# Design review: a nanobody against a Xanthomonadales lysozyme inhibitor

Target, the lysozyme inhibitor or possibly one domain of it: MRWTWMLLSALATVHLAGCARDQSDTPTRPFTTEGVHFALTPSAARDCDPETVYEAVIGWRVQRPGRVRVDIRVDGAEGELFARSNEPEGSERTGPWVRRGMWFMLVDRDSGEVLAAQRAGPETCD

Starting nanobody, numbered sequentially: EVQLVESGGGTVQPGGSLRLSCEVSGTIFIAIWMGWDRQAPGKQRELVATIYEDGSLQYADSVKGRFAISRDKDKNTVYLEMNNLKPEDTAVYYCDVFALDLITGKVSFSWGQGTQVTVSS

All structures and outcomes here are computed rather than measured, with binding predicted from a model's score for the interface.

## Step 1: T to I at position 50, L to V at 100, G to S at 105

In the starting design, the first reference, binder T50 hydrogen-bonds to target H37. In CDR3, L100 grazes target V57 and R93, and the G105 backbone bonds to R93.

The variant is predicted to bind far worse and has no reliable pose. Losing the T50 hydroxyl may matter, but the edits cannot be separated.

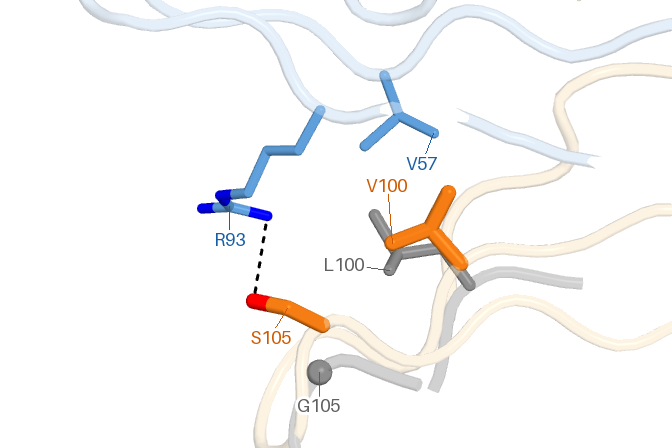
L to V at position 100 and G to S at 105, old side chains gray and new orange, with target V57 and R93 in blue. Throughout, dashed lines are the polar contacts of just the one model drawn; a bond that most other predictions lack is treated as absent in the text.

## Step 2: Y to G at position 52, Y to W at 59, F to M at 109

Binder Y52 rests on target H37 and A39, Y59 brushes target E34, and F109 lies against target R61 and E89.

By the score, the result is far inferior. Its placement is uncertain, plausibly in part because glycine leaves a gap where the Y52 ring sat.

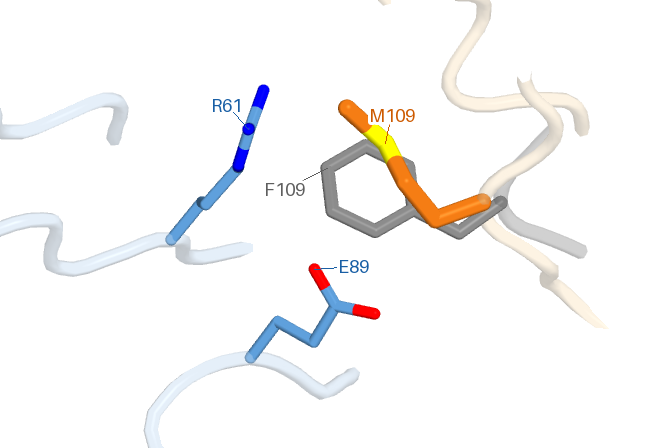
F to M at position 109, with target R61 and E89.

## Step 3: I to N at position 30, D to Y at 54, V to R at 107

Binder I30 just reaches target T41, while D54 meets target S43 and V107 meets target S91.

The predicted effect is strongly negative, leaving no dependable contacts to inspect. Tyrosine and arginine may be too bulky beside these small serines.

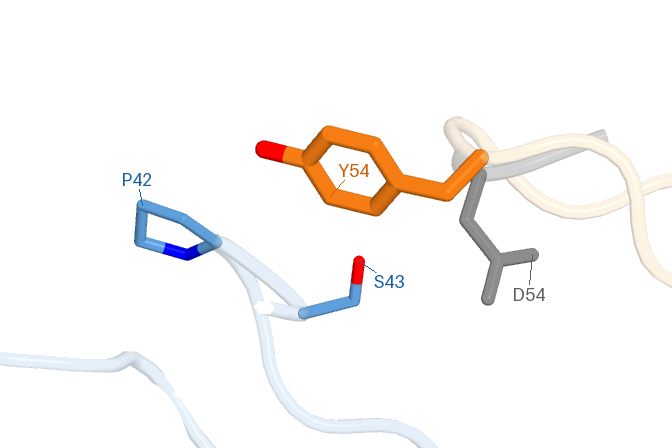
D to Y at position 54, overlaid on the reference pose, with target P42 and S43.

## Step 4: W to H at position 33, G to Y at 105, F to E at 109

W33 in CDR1 spans target H37, A39 and G59 through R61. Binder G105 bonds to target R93, and F109 covers target R61 and E89.

Predicted binding is much worse, and the model cannot place the nanobody confidently. Histidine probably covers less of the strands than tryptophan, and glutamate could repel target E89.

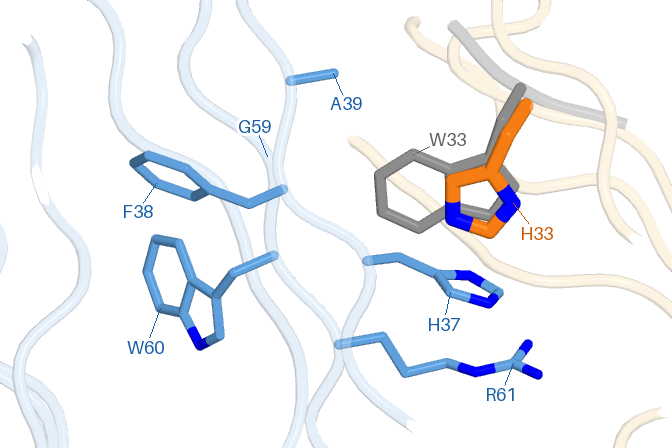
W to H at position 33, with target H37, A39, G59, W60 and R61.

## Step 5: Y to F at position 52, D to E at 54, F to Y at 98

Binder Y52 contacts target H37 and A39, D54 contacts target S43, and F98 lies over target G59 and S91.

These conservative edits prove far inferior by the score. F52 keeps only target H37, E54 hardly reaches S43, and binder W111 leaves target R61. Y98 gains hydrogen bonds to the target backbone at G90 and S91, but these apparently do not repay the lost packing.

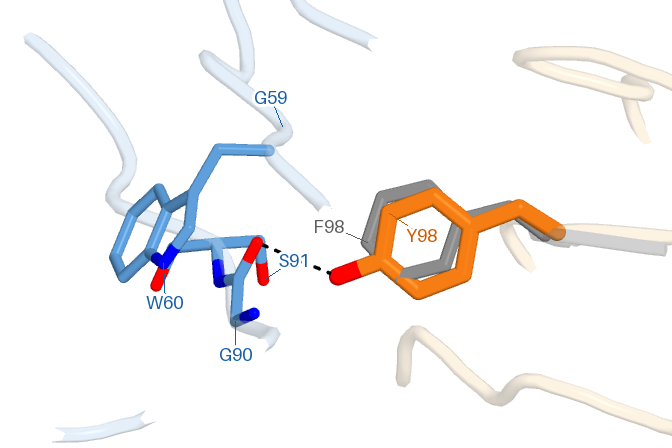
F to Y at position 98, with target G59, G90 and S91.

## Step 6: D to G at position 54

D54 in CDR2 sits against target S43.

Predicted binding is essentially unchanged, and the reference stays. Glycine gives up most of that contact and binder W111 loses target R61, but binder E53 now hydrogen-bonds to target S43, which may compensate.

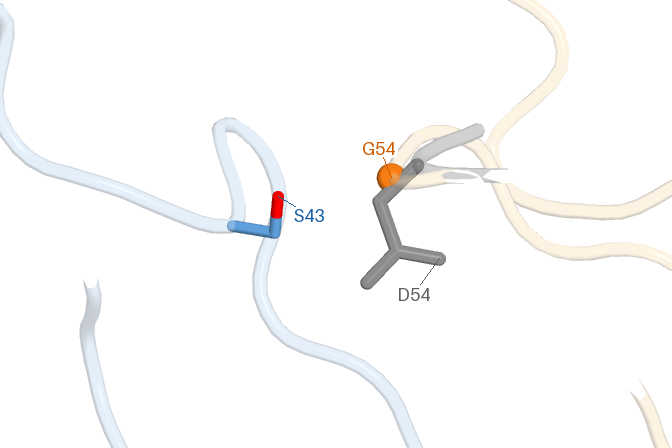
D to G at position 54, with target S43.

## Step 7: L to T at position 57, L to E at 100, L to I at 102

Binder L57 and L102 have no lasting target contact, and L100 only skims target V57 and R93.

The effect on predicted binding is sharply negative, although E100 forms a salt bridge with target R93. The contacts do not explain the loss.

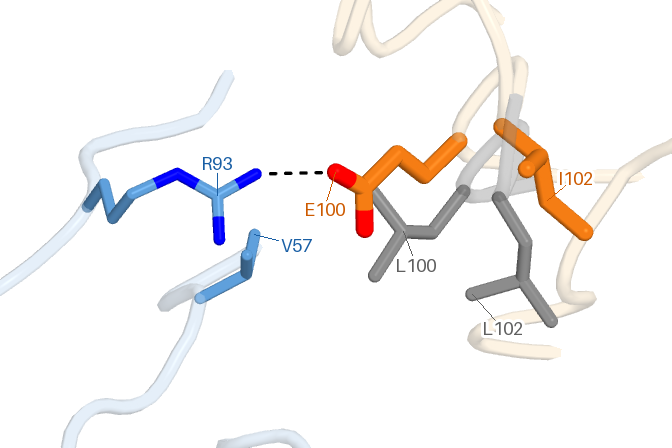
L to E at position 100 and L to I at 102, with target V57 and R93.

## Step 8: T to K at position 50, E to I at 53, F to S at 109

Binder T50 bonds to target H37, E53 lightly touches target T41 and S43, and F109 leans on target R61 and E89.

This combination is predicted to bind far worse, with no trustworthy pose. One possibility is that lysine is too long for the space beside target H37.

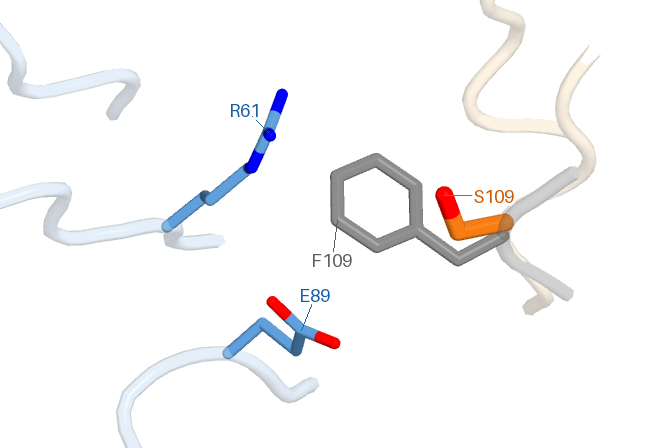
F to S at position 109, overlaid on the reference pose, with target R61 and E89.

## Step 9: Y to E at position 52

The binder's Y52 ring covers target H37 and A39.

This edit alone makes the design far inferior by the score, and its pose becomes uncertain. The patch likely needs ring packing that a flexible, charged side chain cannot supply.

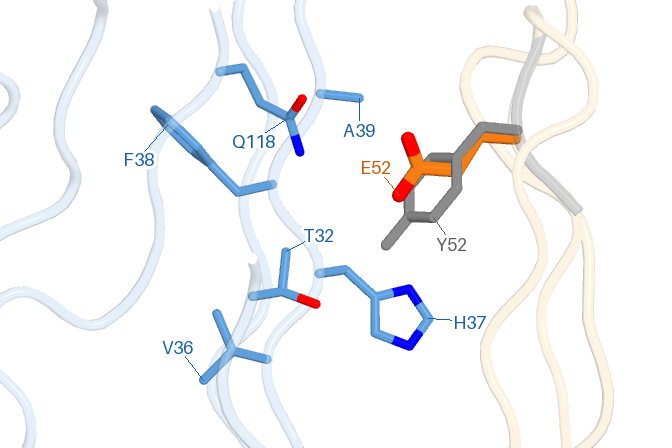
Y to E at position 52, with target V36, H37, F38 and A39.

## Step 10: I to P at position 28, S to T at 56, A to P at 99

None of these binder residues, one in each CDR, consistently touches the target.

The predicted effect is positive, and all three edits enter the new reference. They still make no steady contact, but binder D54 gains a hydrogen bond to target S43. Prolines restrict the backbone and may hold the loops in a suitable shape, though T56 could also contribute.

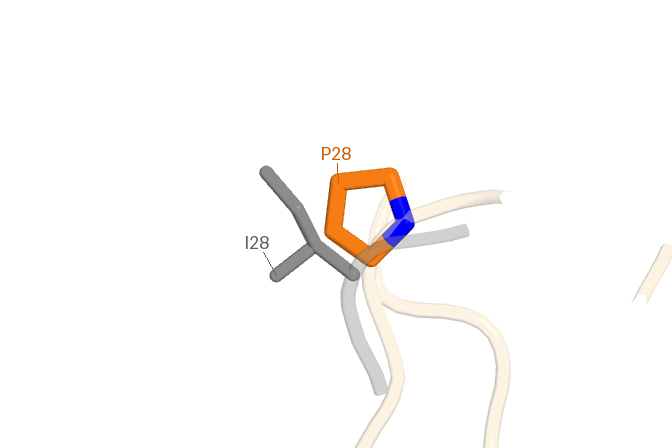
I to P at position 28, with no target residue near enough to draw.

## Step 11: I to V at position 103

I103 in CDR3 has no regular partner on the target.

The score is about level, so the reference stands. Valine finds no partner either, suggesting that the removed methyl group matters little.

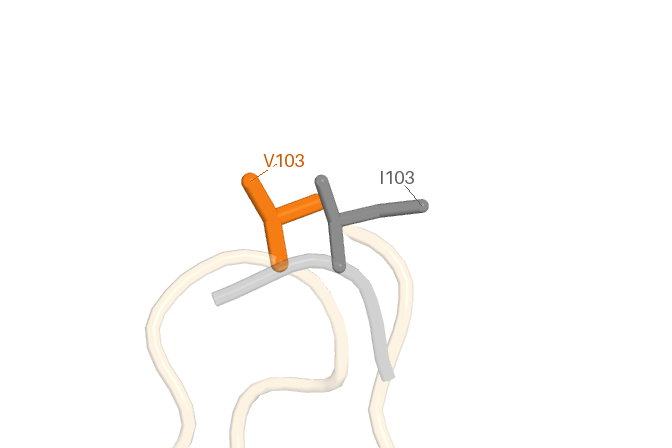
I to V at position 103, with no target residue in drawing range.

## Step 12: G to S at position 105

Binder G105 hydrogen-bonds to target R93 through its backbone.

The variant is predicted to bind about equally well and is not kept. Serine preserves the bond, which needs no particular side chain. This points toward the other edits as the cause of the loss in step 1, although the reference differs.

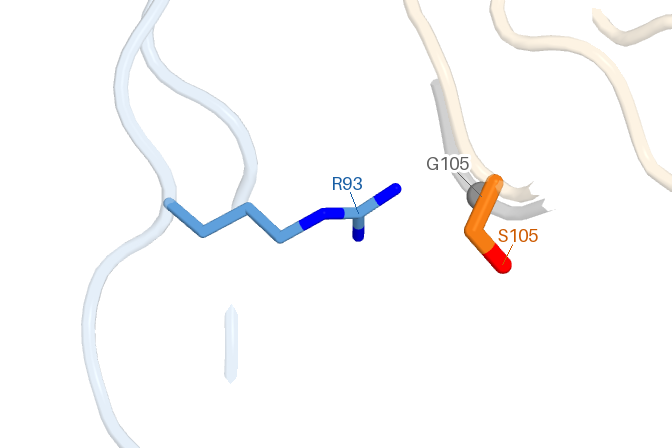
G to S at position 105, with target R93.

## Step 13: I to L at position 32, E to K at 53, D to N at 54

Binder I32 presses on target T41 and V57, E53 also meets T41, and D54 bonds to target S43.

A large negative effect is predicted, with no dependable pose. Altered branching at 32 or the charge shift in CDR2 may disturb the fit around target T41.

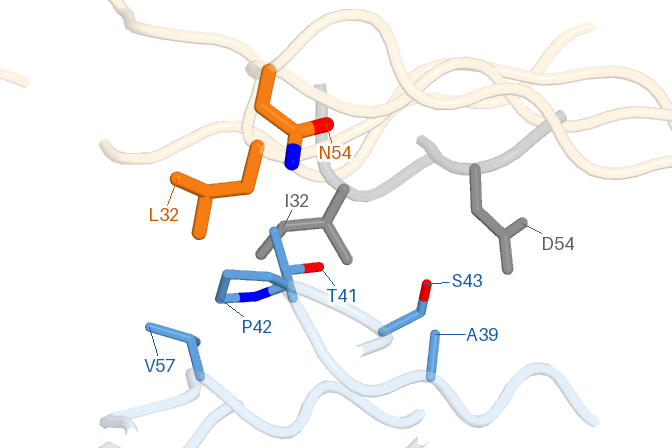
I to L at position 32 and D to N at 54, with target T41, S43 and V57.

## Step 14: F to S at position 109

Binder F109 lies against the charged target residues R61 and E89.

Serine is superior by the score, and this design becomes the reference. S109 hydrogen-bonds to target E89, binder F98 trades target G59 for E89, and binder D37 loses its salt bridge to target R61. A small hydroxyl group plausibly suits this polar spot. The same edit appears in step 8, so that loss probably involves K50 or I53.

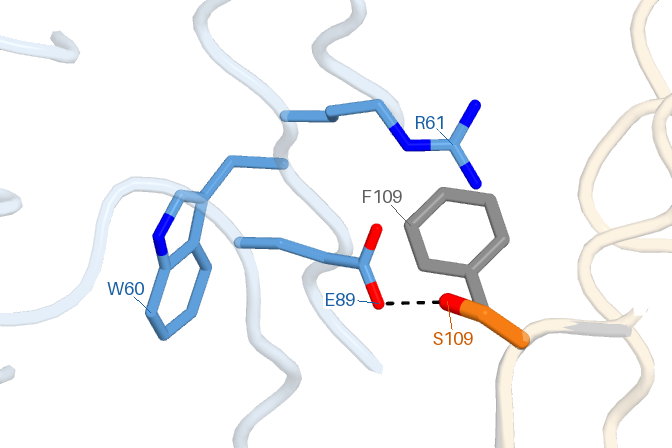
F to S at position 109, with target W60, R61 and E89.

## Step 15: F to N at position 98, L to Y at 100, V to A at 107

Binder F98 rests on target E89 and S91, L100 on target V57, and V107 on target S91.

The design is predicted to bind much worse. Y100 bonds to target R93 and the A107 backbone to target S91, but N98 only grazes target G59, and binder Q58 loses its bond to target T32. Thinner nonpolar packing may outweigh the new bonds.

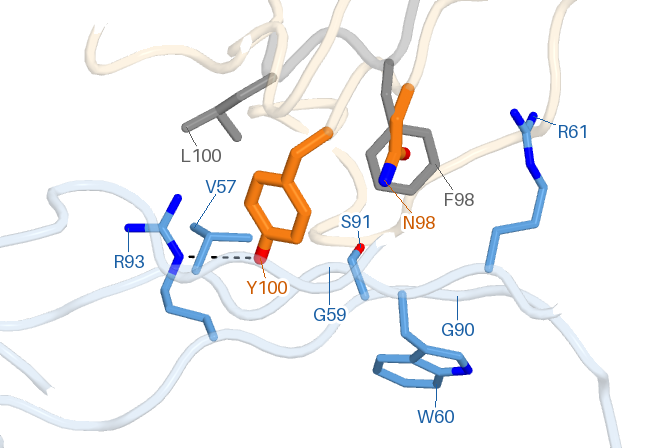
F to N at position 98 and L to Y at 100, with target V57, G59, S91 and R93.

## Step 16: F to L at position 98, L to E at 100, S to F at 109

Binder F98 covers target E89 and S91, L100 meets target V57, and S109 bonds to target E89.

The predicted effect is roughly neutral, leaving the reference in place. L98 makes little contact, E100 pairs with target R93, F109 settles on target E89 and G90, and binder D37 regains target R61. Gains and losses may cancel. Evidently E100, also present in step 7, can be tolerated.

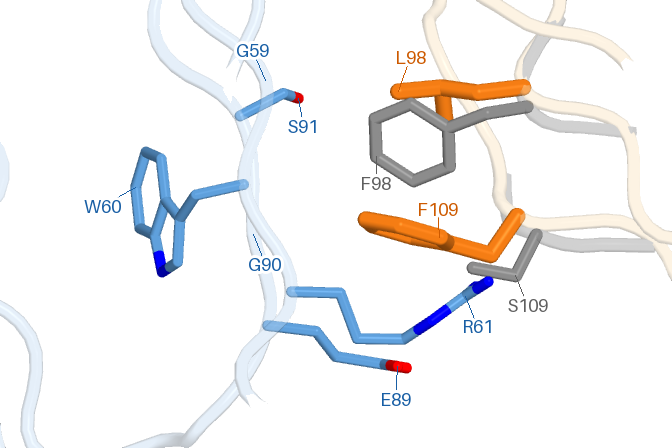
S to F at position 109 and F to L at 98, with target G59, R61, E89, G90 and S91.

## The final design and what the target wants

The best design comes from step 14 and is predicted to bind far better than the start. It carries I to P at position 28, S to T at 56, A to P at 99 and F to S at 109.

Final sequence: EVQLVESGGGTVQPGGSLRLSCEVSGTPFIAIWMGWDRQAPGKQRELVATIYEDGTLQYADSVKGRFAISRDKDKNTVYLEMNNLKPEDTAVYYCDVFPLDLITGKVSSSWGQGTQVTVSS

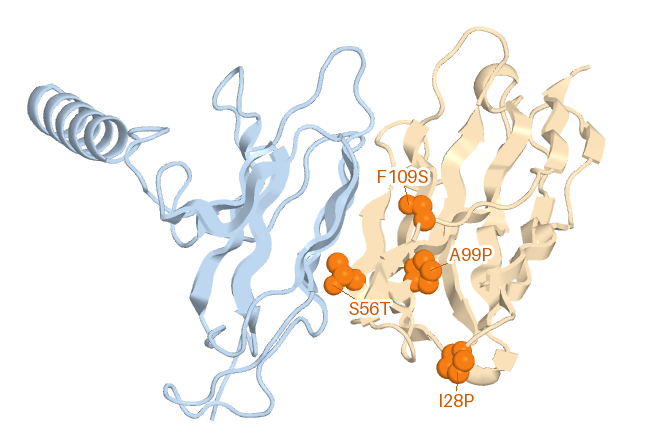
The final complex, target pale blue and binder pale orange, with side chains that differ from the start as orange spheres.

The predictions favor aromatic cover over the target's strands: binder W33 across target H37 and G59 through R61, and binder Y52 on target A39. Of these, only position 52 is tested alone. Nonpolar I32, F98, L100 and V107 extend the binder's packing, though leucine at 98 is tolerated in one combination.

Around this core, the favored design places short polar side chains, with binder T50, D54 and S109 bonding to target H37, S43 and E89 respectively. Serine at 109 is the one gain traced to a single edit, while D54 can give way to glycine. The unedited binder Q58 holds target T32 and V36, and binder D96 pairs with target R61. Away from the contacts, the predictions favor P28, T56 and P99 as a set.

They disfavor glutamate at 52, along with combinations that replace T50, shrink W33, remove the acidic pair at 53 and 54, or put a polar group at 98. An added hydrogen bond or salt bridge does not ensure better predicted binding, especially when packing is lost with it.